Side-chain replacements in an antibody Fv directed at FlbD

A protein surface that mixes charged groups with small nonpolar patches poses a difficult chemical problem. A binder must cover the nonpolar atoms while replacing the hydrogen bonds to water that their polar neighbours lose on burial. The site considered here, on the flagellar protein FlbD, was of this kind, formed mainly by strands and loops in which acidic, basic and hydrophobic residues lay close together. The binders were antibody Fv fragments. None was made or assayed, and all structures and binding effects were computed.

The target sequence was: MIKLTRFNGSVFYLNATHIETVEATPDTVITLFNDRKYIVKDSAESVANRVQAFYQNVHPATGIPRIPDDANE

The starting Fv was: VH: QVQLVQSGAEVKKPGASVKVSCKASGYSFLRHFIHWVRQAPGQGLEWMGYILPEEGYTNYHQNFKDRVTMTRDTSISTAYMELSRLRSDDTAVYYCARERPPGRASRILLPWGQGTTVTVSS VL: DIVMSQSPSSLSASVGDRVTITCKSSQSVLYSLYGRNGLAWYQQKPGKSPKLLIYWASTRASGVPDRFSGSGSGTDFTLTISSLQPEDFATYYCQQSVGSWTFGQGTKLEIK

A model of the two together, with the target as the first chain:
């Protein structure tokens, strides 16, 4: 998970493995593999660095970190 | 087939407002920015701004920020651009266009709507 | 805004000619995250909406004939049409997507 700030100021955590692209023209836009978009206050470079740090810190045996607060519906 | 169909031509007086519609079909309307671009007679293309339909988030070019409002109705997959306090130099063809990356990380406009002619005259 | 300057403003040429149109940006349009130039070329015929030709400065869009090619990097870009066809007489625009979107003023290509 990486910590991000939405355009409206709210904080959320996103699974970095779902990110296809990060673009900054003029807004920072995160596009997921399913075409969902997030507009964030974080810079595109900052988001890219956090994604890189996430992959560098993932231990192969433990998988990918998650925030457990997503409700099952 | 991806398609953007715009509302018909408009004639307005200075000081009035105009609202142009852009109905989308053939793709996931919520997932793609819609841009608005205008072209005055005999002139080049001028970017006005964009909207992300899912969230209703907008970003306007500074030249239009005080006069333009971009909205959408997600139930009918339609984007709108409203320009207020019209002047004669707002006479132009107004286009909507969908943003997509044609493979990755490049922001291009495909397709474009057919354009809506707005004429502002006294 | 990044200013996009096209040259020439208009051009007369014959079918079969090779044509070069240039586009210069006031600052780099390199999208550093991907190492690509955020530059596109559009063709527009009278009464029609623009049609995408080239993106990433040099990549042809699907369905665009091989006679269209783009080159350049940073601030200096070129659209080349290697052998003009009757359908190529149109106005051509460059466009950057690195900052707030801007277009060049256009280059009108006419029959000589």
């Amino acid at each position: 998970m990486i910590k991000l700030t939405r355009f409206n100021g709210s904080v959320f955590y996103l699974n970095a493995t779902h990110i296809e692209t990060v673009e900054a023209t003029p807004d920072t836009v995160i596009t997921l593999f399913n075409d969902r978009k997030y507009i964030v206050k974080d810079s595109a470079e900052s988001v890219a660095n956090r994604v890189q740090a996430f992959y560098q810190n993932v231990h192969p045996a433990t998988g990918i970190p998650r925030i457990p607060d997503d409700a099952n519906e | 087939q991806v398609q953007l169909v715009q509302s018909g031509a408009e004639v307005k007086k200075p000081g009035a407002s105009v609202k142009v519609s852009c109905k989308a079909s053939g793709y996931s309307f919520l997932r793609h920015f819609i841009h608005w671009v205008r072209q005055a007679p005999g002139q080049g293309l001028e970017w006005m701004g964009y909207i992300l339909p899912e969230e209703g988030y907008t970003n306007y070019h500074q030249n239009f920020k005080d006069r333009v409002t971009m909205t959408r109705d997600t139930s009918i997959s339609t984007a709108y651009m409203e320009l207020s306090r019209l002047r004669s130099d707002d006479t132009a063809v107004y286009y909507c266009a969908r943003e997509r990356p044609p493979g990755r990380a490049s922001r291009i406009l495909l397709p474009w709507g057919q354009g809506t002619t707005v004429t502002v005259s006294s | 805004d990044i200013v996009m300057s096209q040259s020439p403003s208009s051009l007369s040429a014959s079918v079969g000619d090779r044509v070069t149109i240039t586009c210069k940006s006031s600052q780099s349009v390199l999208y550093s995250l991907y190492g690509r130039n955020g530059l596109a070329w559009y063709q527009q015929k009278p009464g029609k909406s623009p049609k995408l030709l080239i993106y990433w400065a040099s990549t042809r869009a699907s369905g665009v004939p091989d006679r269209f090619s783009g080159s350049g990097s940073g601030t200096d870009f070129t659209l080349t049409i290697s052998s003009l066809q009757p359908e190529d007489f149109a106005t051509y625009y460059c466009q950057q997507s690195v900052g707030s979107w801007t277009f060049g003023q256009g280059t009108k290509l006419e029959i000589k």

The prefixes H: and L: mark the binder's heavy and light chains, and residues without a prefix belong to FlbD. Numbering is sequential along each chain and follows no antibody scheme. Each variant was built on, and compared with, the best design so far, called the template.

Following the introduction of proline in place of H:Arg31 and tyrosine in place of H:Phe33, the Fv was predicted to bind far more weakly. In the template, these CDR-H1 residues lay against the target's strands. H:Arg31 rested on Asp35 and Arg36, despite sharing the latter's charge, and made a backbone hydrogen bond to Lys37, while H:Phe33 covered Val29, Lys37 and Ile39. The variant could not be placed reliably on the target. Proline may have distorted the loop, or the added hydroxyl may have crowded a nonpolar patch, but the two effects could not be separated.

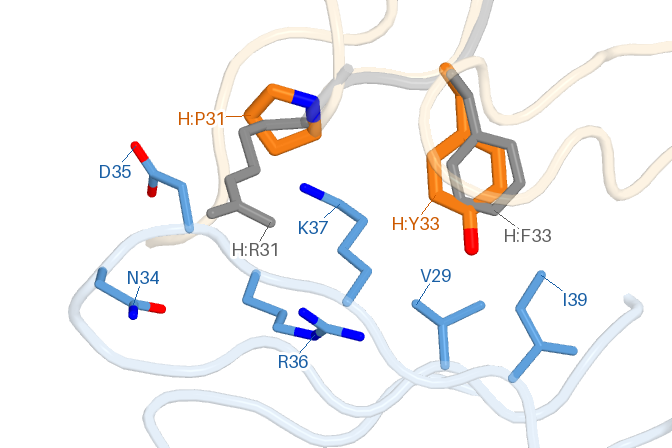
Proline in place of H:Arg31 and tyrosine in place of H:Phe33, overlaid on the template's pose, with old side chains gray, new ones orange and target residues, including Val29, Arg36, Lys37 and Ile39, blue. Only one of the repeated predictions is pictured each time, with dashes for its possible hydrogen bonds; the discussion ignores those that don't recur across predictions.

The next variant carried asparagine in place of H:Tyr50, and its predicted affinity worsened. This CDR-H2 tyrosine had lain against Pro26 and hydrogen-bonded to both the backbone and the side chain of Asp27. No dependable binding geometry emerged for the variant. Although asparagine can form hydrogen bonds, it was probably too short to reach the same partners.

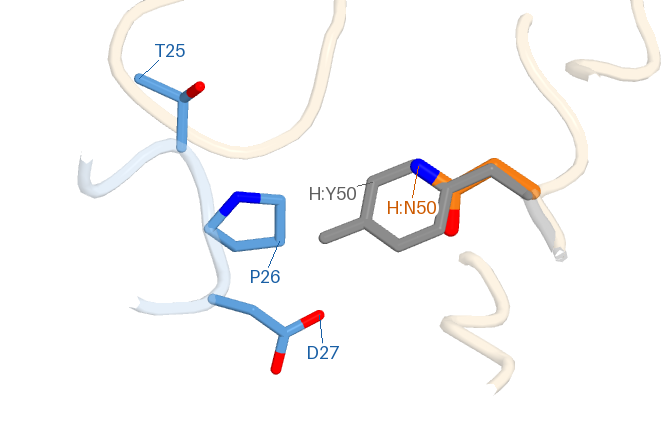
Asparagine in place of H:Tyr50, superimposed on the template's pose near Thr25, Pro26 and Asp27.

In silico, leucine in place of L:Val98 left affinity essentially unaltered. Both side chains only grazed Ala24 and Thr25 from CDR-L3, so the extra carbon apparently found no further surface to bury. Valine was retained.

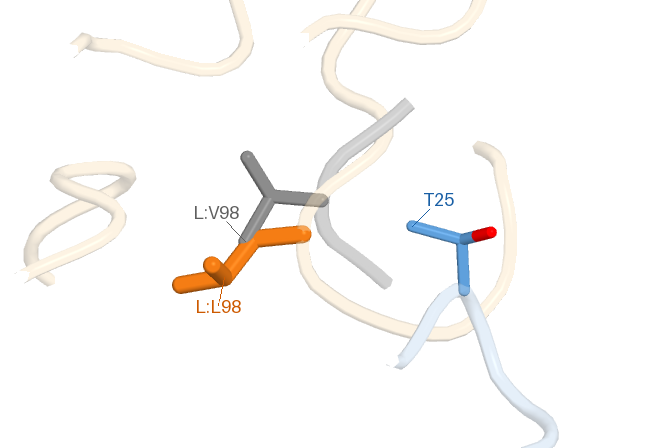
Leucine in place of L:Val98, beside Thr25.

With isoleucine in place of H:Leu52, the Fv was expected to bind far more weakly. The CDR-H2 leucine had nestled against Lys37 and Ile39, whereas the variant's position on the target was uncertain. The two residues are isomers of similar hydrophobicity, which suggested a problem of shape: isoleucine branches next to the backbone and may have fitted poorly where leucine, branching one carbon further out, was accommodated.

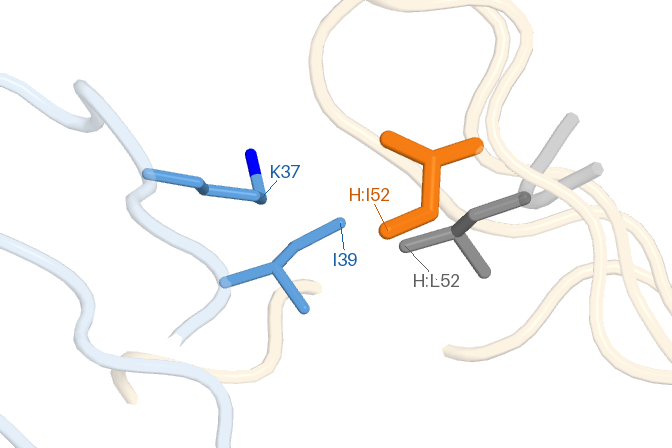
Isoleucine in place of H:Leu52, with Lys37 and Ile39.

Tyrosine was then put in place of L:Ser100, and predicted affinity improved. The CDR-L3 serine had scarcely reached Pro26, but the tyrosine packed against it. Aromatic faces associate favourably with proline rings, which offered a plausible reason for the gain. This variant became the template.

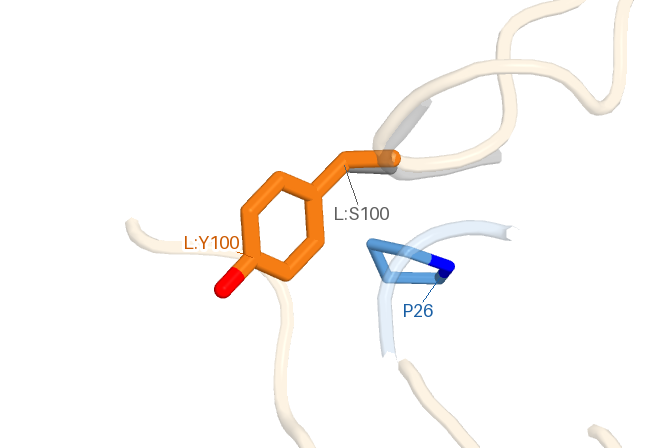
Tyrosine in place of L:Ser100, next to Pro26.

By computation, aspartate in place of H:Glu54 made little difference to affinity. The CDR-H2 glutamate had formed a salt bridge with Arg36, which the shorter aspartate only brushed. The bridge therefore seemed to contribute little, as is common when water competes for both charges. The template kept its glutamate.

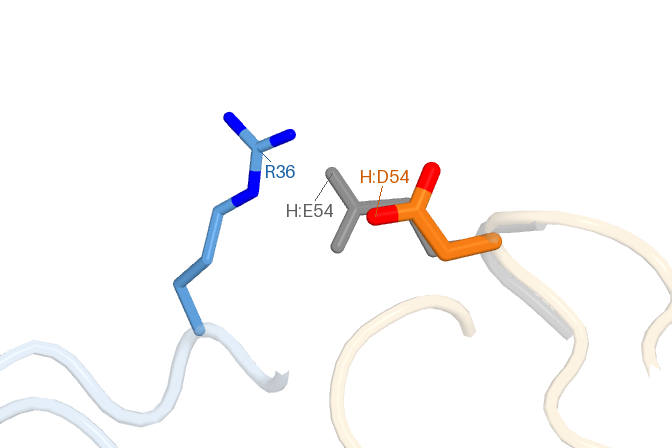
Aspartate in place of H:Glu54, near Arg36.

Following a paired change, histidine in place of H:Phe33 and glycine in place of H:Ser106, modelled binding was far weaker. Phenylalanine had covered Val29, Lys37 and Ile39, while the CDR-H3 serine had made only marginal contact with Glu23. The variant gave no trustworthy pose. The smaller, more polar histidine may have suited the nonpolar patch poorly, and glycine may have loosened its loop. Loss of H:Phe33 had again accompanied a large decline, though again alongside another replacement.

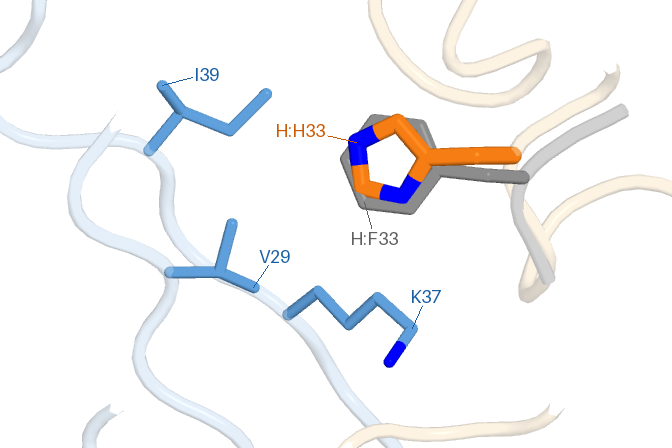
Histidine in place of H:Phe33, with Val29, Lys37 and Ile39.

Another variant had histidine in place of H:Gly103, and its predicted affinity was maintained. The CDR-H3 glycine had skirted Glu20, Thr21 and Asp69, whereas histidine leaned on Asp70, near the end of the target chain. Contact with a possibly mobile tail may have been worth little, and the replacement was not carried forward.

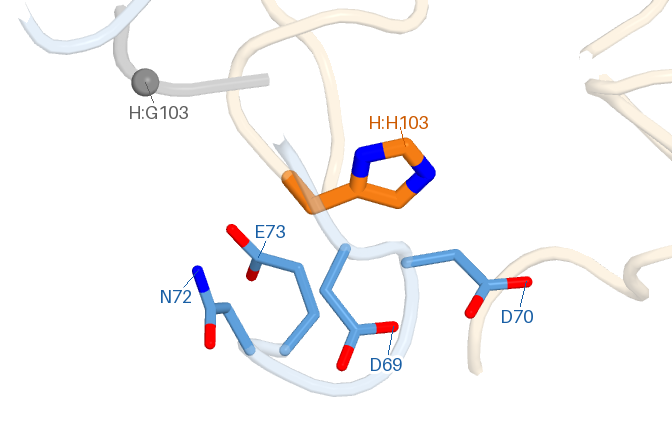
Histidine in place of H:Gly103, near Asp69, Asp70, Asn72 and Glu73, with the template overlaid on the variant's pose.

In silico, leucine in place of L:Ser97 did not appreciably alter affinity. In the current template this CDR-L3 serine had only slight contact with Thr25. The leucine made a backbone hydrogen bond to that residue, and H:Ser106 gained a hydrogen bond to Glu23. A backbone bond needs no particular side chain, and serine had made one in the starting design. The added contacts brought no evident benefit, so serine stayed.

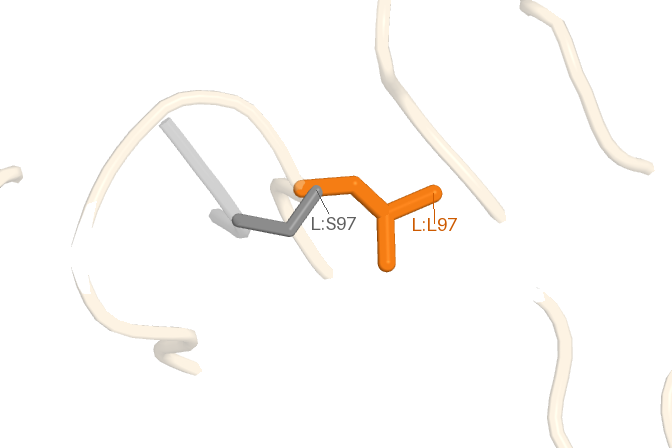
Leucine in place of L:Ser97, with no target residue near enough to be shown.

With arginine in place of H:Gly103 and tyrosine in place of L:Gly38, the Fv was predicted to bind more strongly. The CDR-L1 glycine had lacked any stable contact, whereas tyrosine hydrogen-bonded to Glu23 and lay against both Glu23 and Thr25. L:Tyr34 also settled onto Thr21, and a close approach between the like charges of H:Glu99 and Glu23 disappeared. The arginine held no persistent contact in this model, where glycine had grazed Glu20, Thr21 and Asp69. The new direct contacts thus belonged to the tyrosine, but neither replacement was examined alone. Both entered the template.

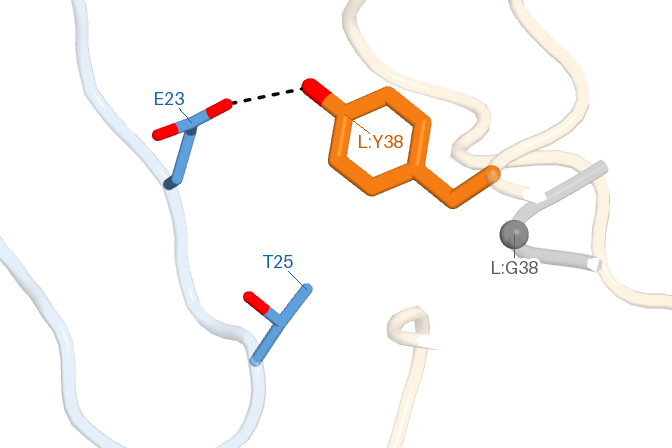
Tyrosine in place of L:Gly38, beside Glu23 and Thr25.

Phenylalanine in place of H:Tyr50 was next combined with glutamine in place of H:Arg107, and predicted affinity worsened sharply. Lacking the hydroxyl, phenylalanine lost the hydrogen bond to Asp27, and it no longer rested on Pro26. In CDR-H3, glutamine preserved the arginine's packing and side-chain hydrogen bond with Thr25, but lost the bond to that residue's backbone and the contact with Glu23. It also removed a positive charge beside an acidic residue. Either replacement could have been responsible, although the earlier asparagine variant independently supported a role for H:Tyr50.

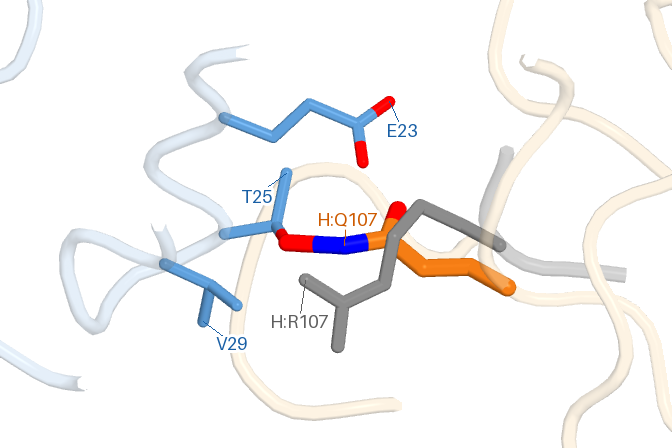
Glutamine in place of H:Arg107, with Glu23, Thr25 and Val29.

In the calculations, glutamine in place of H:Ser106 together with lysine in place of L:Tyr38 lowered affinity. The serine's hydrogen bond to Glu23 gave way to a glancing contact. Lysine, like the tyrosine, packed against Glu23 and Thr25, and it formed a salt bridge with the former and a hydrogen bond with the latter, but L:Tyr34 came away from Thr21. The new ion pair apparently did not offset the losses, perhaps because partly burying a charge is itself costly.

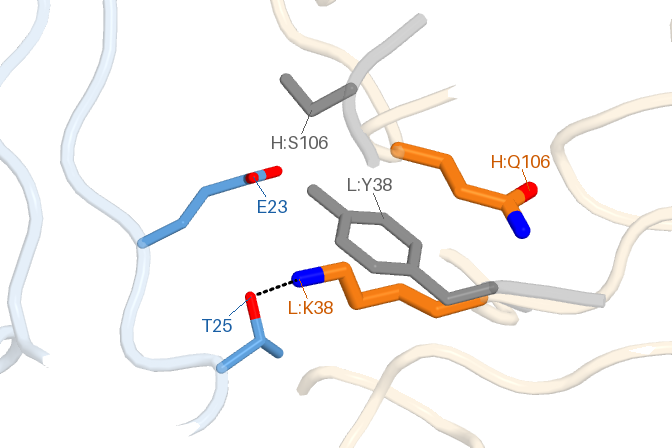
Lysine in place of L:Tyr38 and glutamine in place of H:Ser106, around Glu23 and Thr25.

Following the introduction of arginine in place of H:Ser106 and glycine in place of L:Tyr100, the Fv was expected to bind more weakly. Despite its complementary charge, arginine hardly engaged Glu23, to which serine had been hydrogen-bonded. Glycine gave up the ring's packing on Pro26, keeping only faint contact there and at Thr25, and L:Tyr38 lost its packing against Thr25. The result agreed with the earlier benefit of L:Tyr100, although the penalty could not be apportioned.

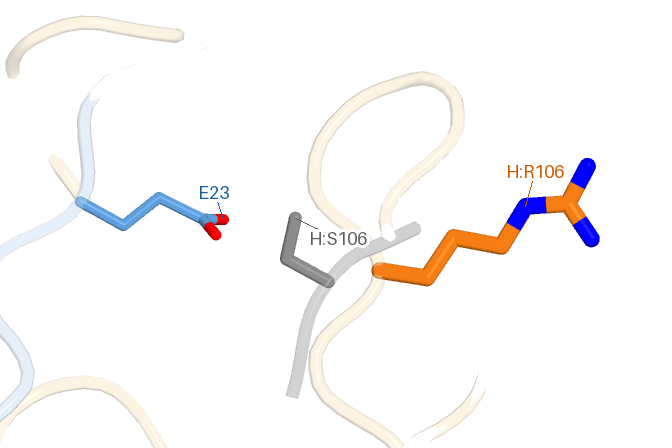
Arginine in place of H:Ser106, near Glu23.

A further variant had proline in place of H:Tyr57, and its computed affinity worsened greatly. The CDR-H2 tyrosine had spanned Phe7, Asp27 and Ile39 and hydrogen-bonded to Asp27. Proline kept the two hydrophobic partners but lost Asp27 entirely, and new packing of H:Glu54 against Arg36 did not compensate. The missing polar contact probably mattered, as may proline's constraint on the backbone.

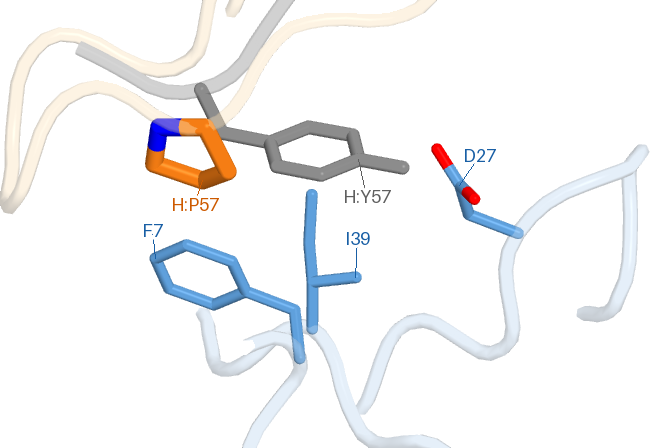
Proline in place of H:Tyr57, with Phe7, Asp27 and Ile39.

In silico, aspartate in place of L:Gly99 raised affinity. Neither residue did more than skim Thr25 and Pro26, so direct contacts did not explain the gain. The neighbouring L:Tyr100, however, acquired a main-chain hydrogen bond with the backbone of Thr25, while H:Arg107 lost its bond to that backbone and H:Tyr50 its packing on Pro26. Replacing a flexible glycine may have favoured a better-fitting conformation of CDR-L3. The variant was adopted as the template.

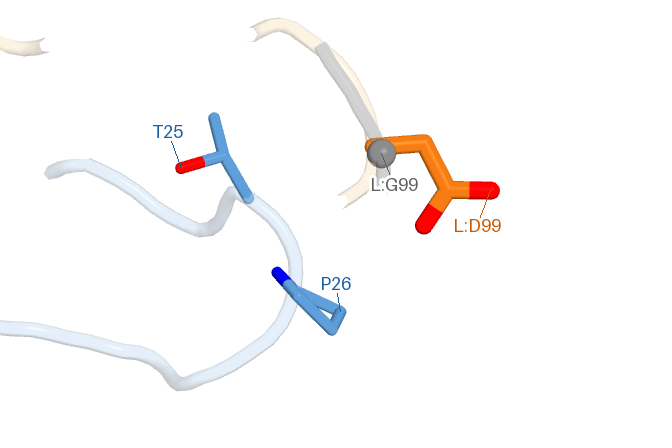
Aspartate in place of L:Gly99, near Thr25 and Pro26, with the preceding design overlaid on the variant's pose.

With isoleucine in place of H:Glu55, the Fv was predicted to bind about as strongly as before. The CDR-H2 glutamate had lain at the fringe of Phe7 and Lys37, and isoleucine made closer contact with Phe7. This peripheral packing seemed to add little, and glutamate was kept.

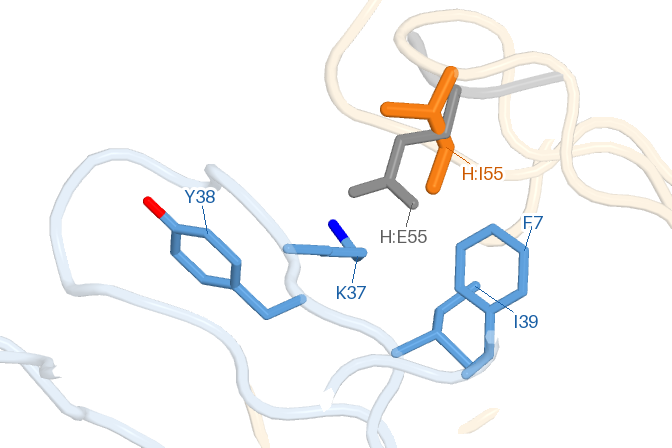
Isoleucine in place of H:Glu55, with the target's Phe7, Lys37, Tyr38 and Ile39.

The best design overall therefore differed from the start by H:Arg103, L:Tyr38, L:Asp99 and L:Tyr100. Its predicted binding was far better than that of the starting Fv, although the interface was modelled with only moderate confidence. In this model H:Arg103 formed a salt bridge with Glu20 but also approached the like charge of Arg66, leaving its contribution uncertain.

Its sequence was: VH: QVQLVQSGAEVKKPGASVKVSCKASGYSFLRHFIHWVRQAPGQGLEWMGYILPEEGYTNYHQNFKDRVTMTRDTSISTAYMELSRLRSDDTAVYYCARERPPRRASRILLPWGQGTTVTVSS VL: DIVMSQSPSSLSASVGDRVTITCKSSQSVLYSLYGRNYLAWYQQKPGKSPKLLIYWASTRASGVPDRFSGSGSGTDFTLTISSLQPEDFATYYCQQSVDYWTFGQGTKLEIK

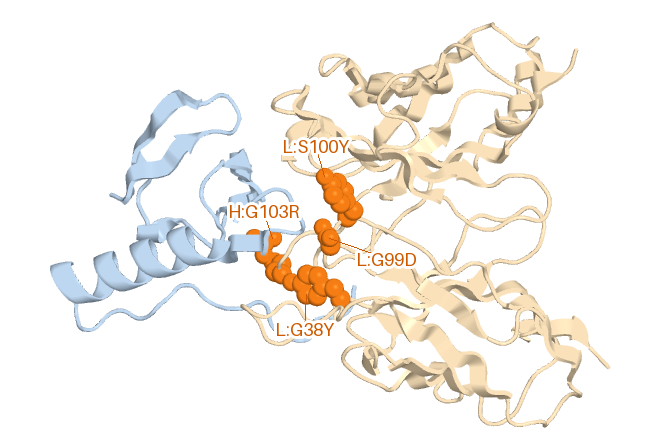
The whole final complex, with FlbD in pale blue, the Fv in pale orange and side chains differing from the start as orange spheres.

Taken together, the predictions favoured a binder that engaged adjoining nonpolar and polar surfaces of FlbD. The patch formed by Val29, Ile39 and the aliphatic part of Lys37 was best served by closely fitting hydrophobic residues, H:Leu52 and probably H:Phe33. Asp27 called for hydrogen-bond donors with long reach, supplied by H:Tyr50 and H:Tyr57. Along the stretch from Glu23 to Pro26, the models preferred the aromatic ring of L:Tyr100 against the proline, with L:Asp99 beside it. They also favoured L:Tyr38, the small hydroxyl side chain of H:Ser106 and the long basic one of H:Arg107 around Glu23 and Thr25, though that evidence came from paired replacements. They argued against proline in the contacting heavy-chain loops, altered branching at H:Leu52, and shortening the interface tyrosines or removing their hydroxyls. Neither extra bulk at the rim nor a complementary charge alone was enough to ensure a predicted gain.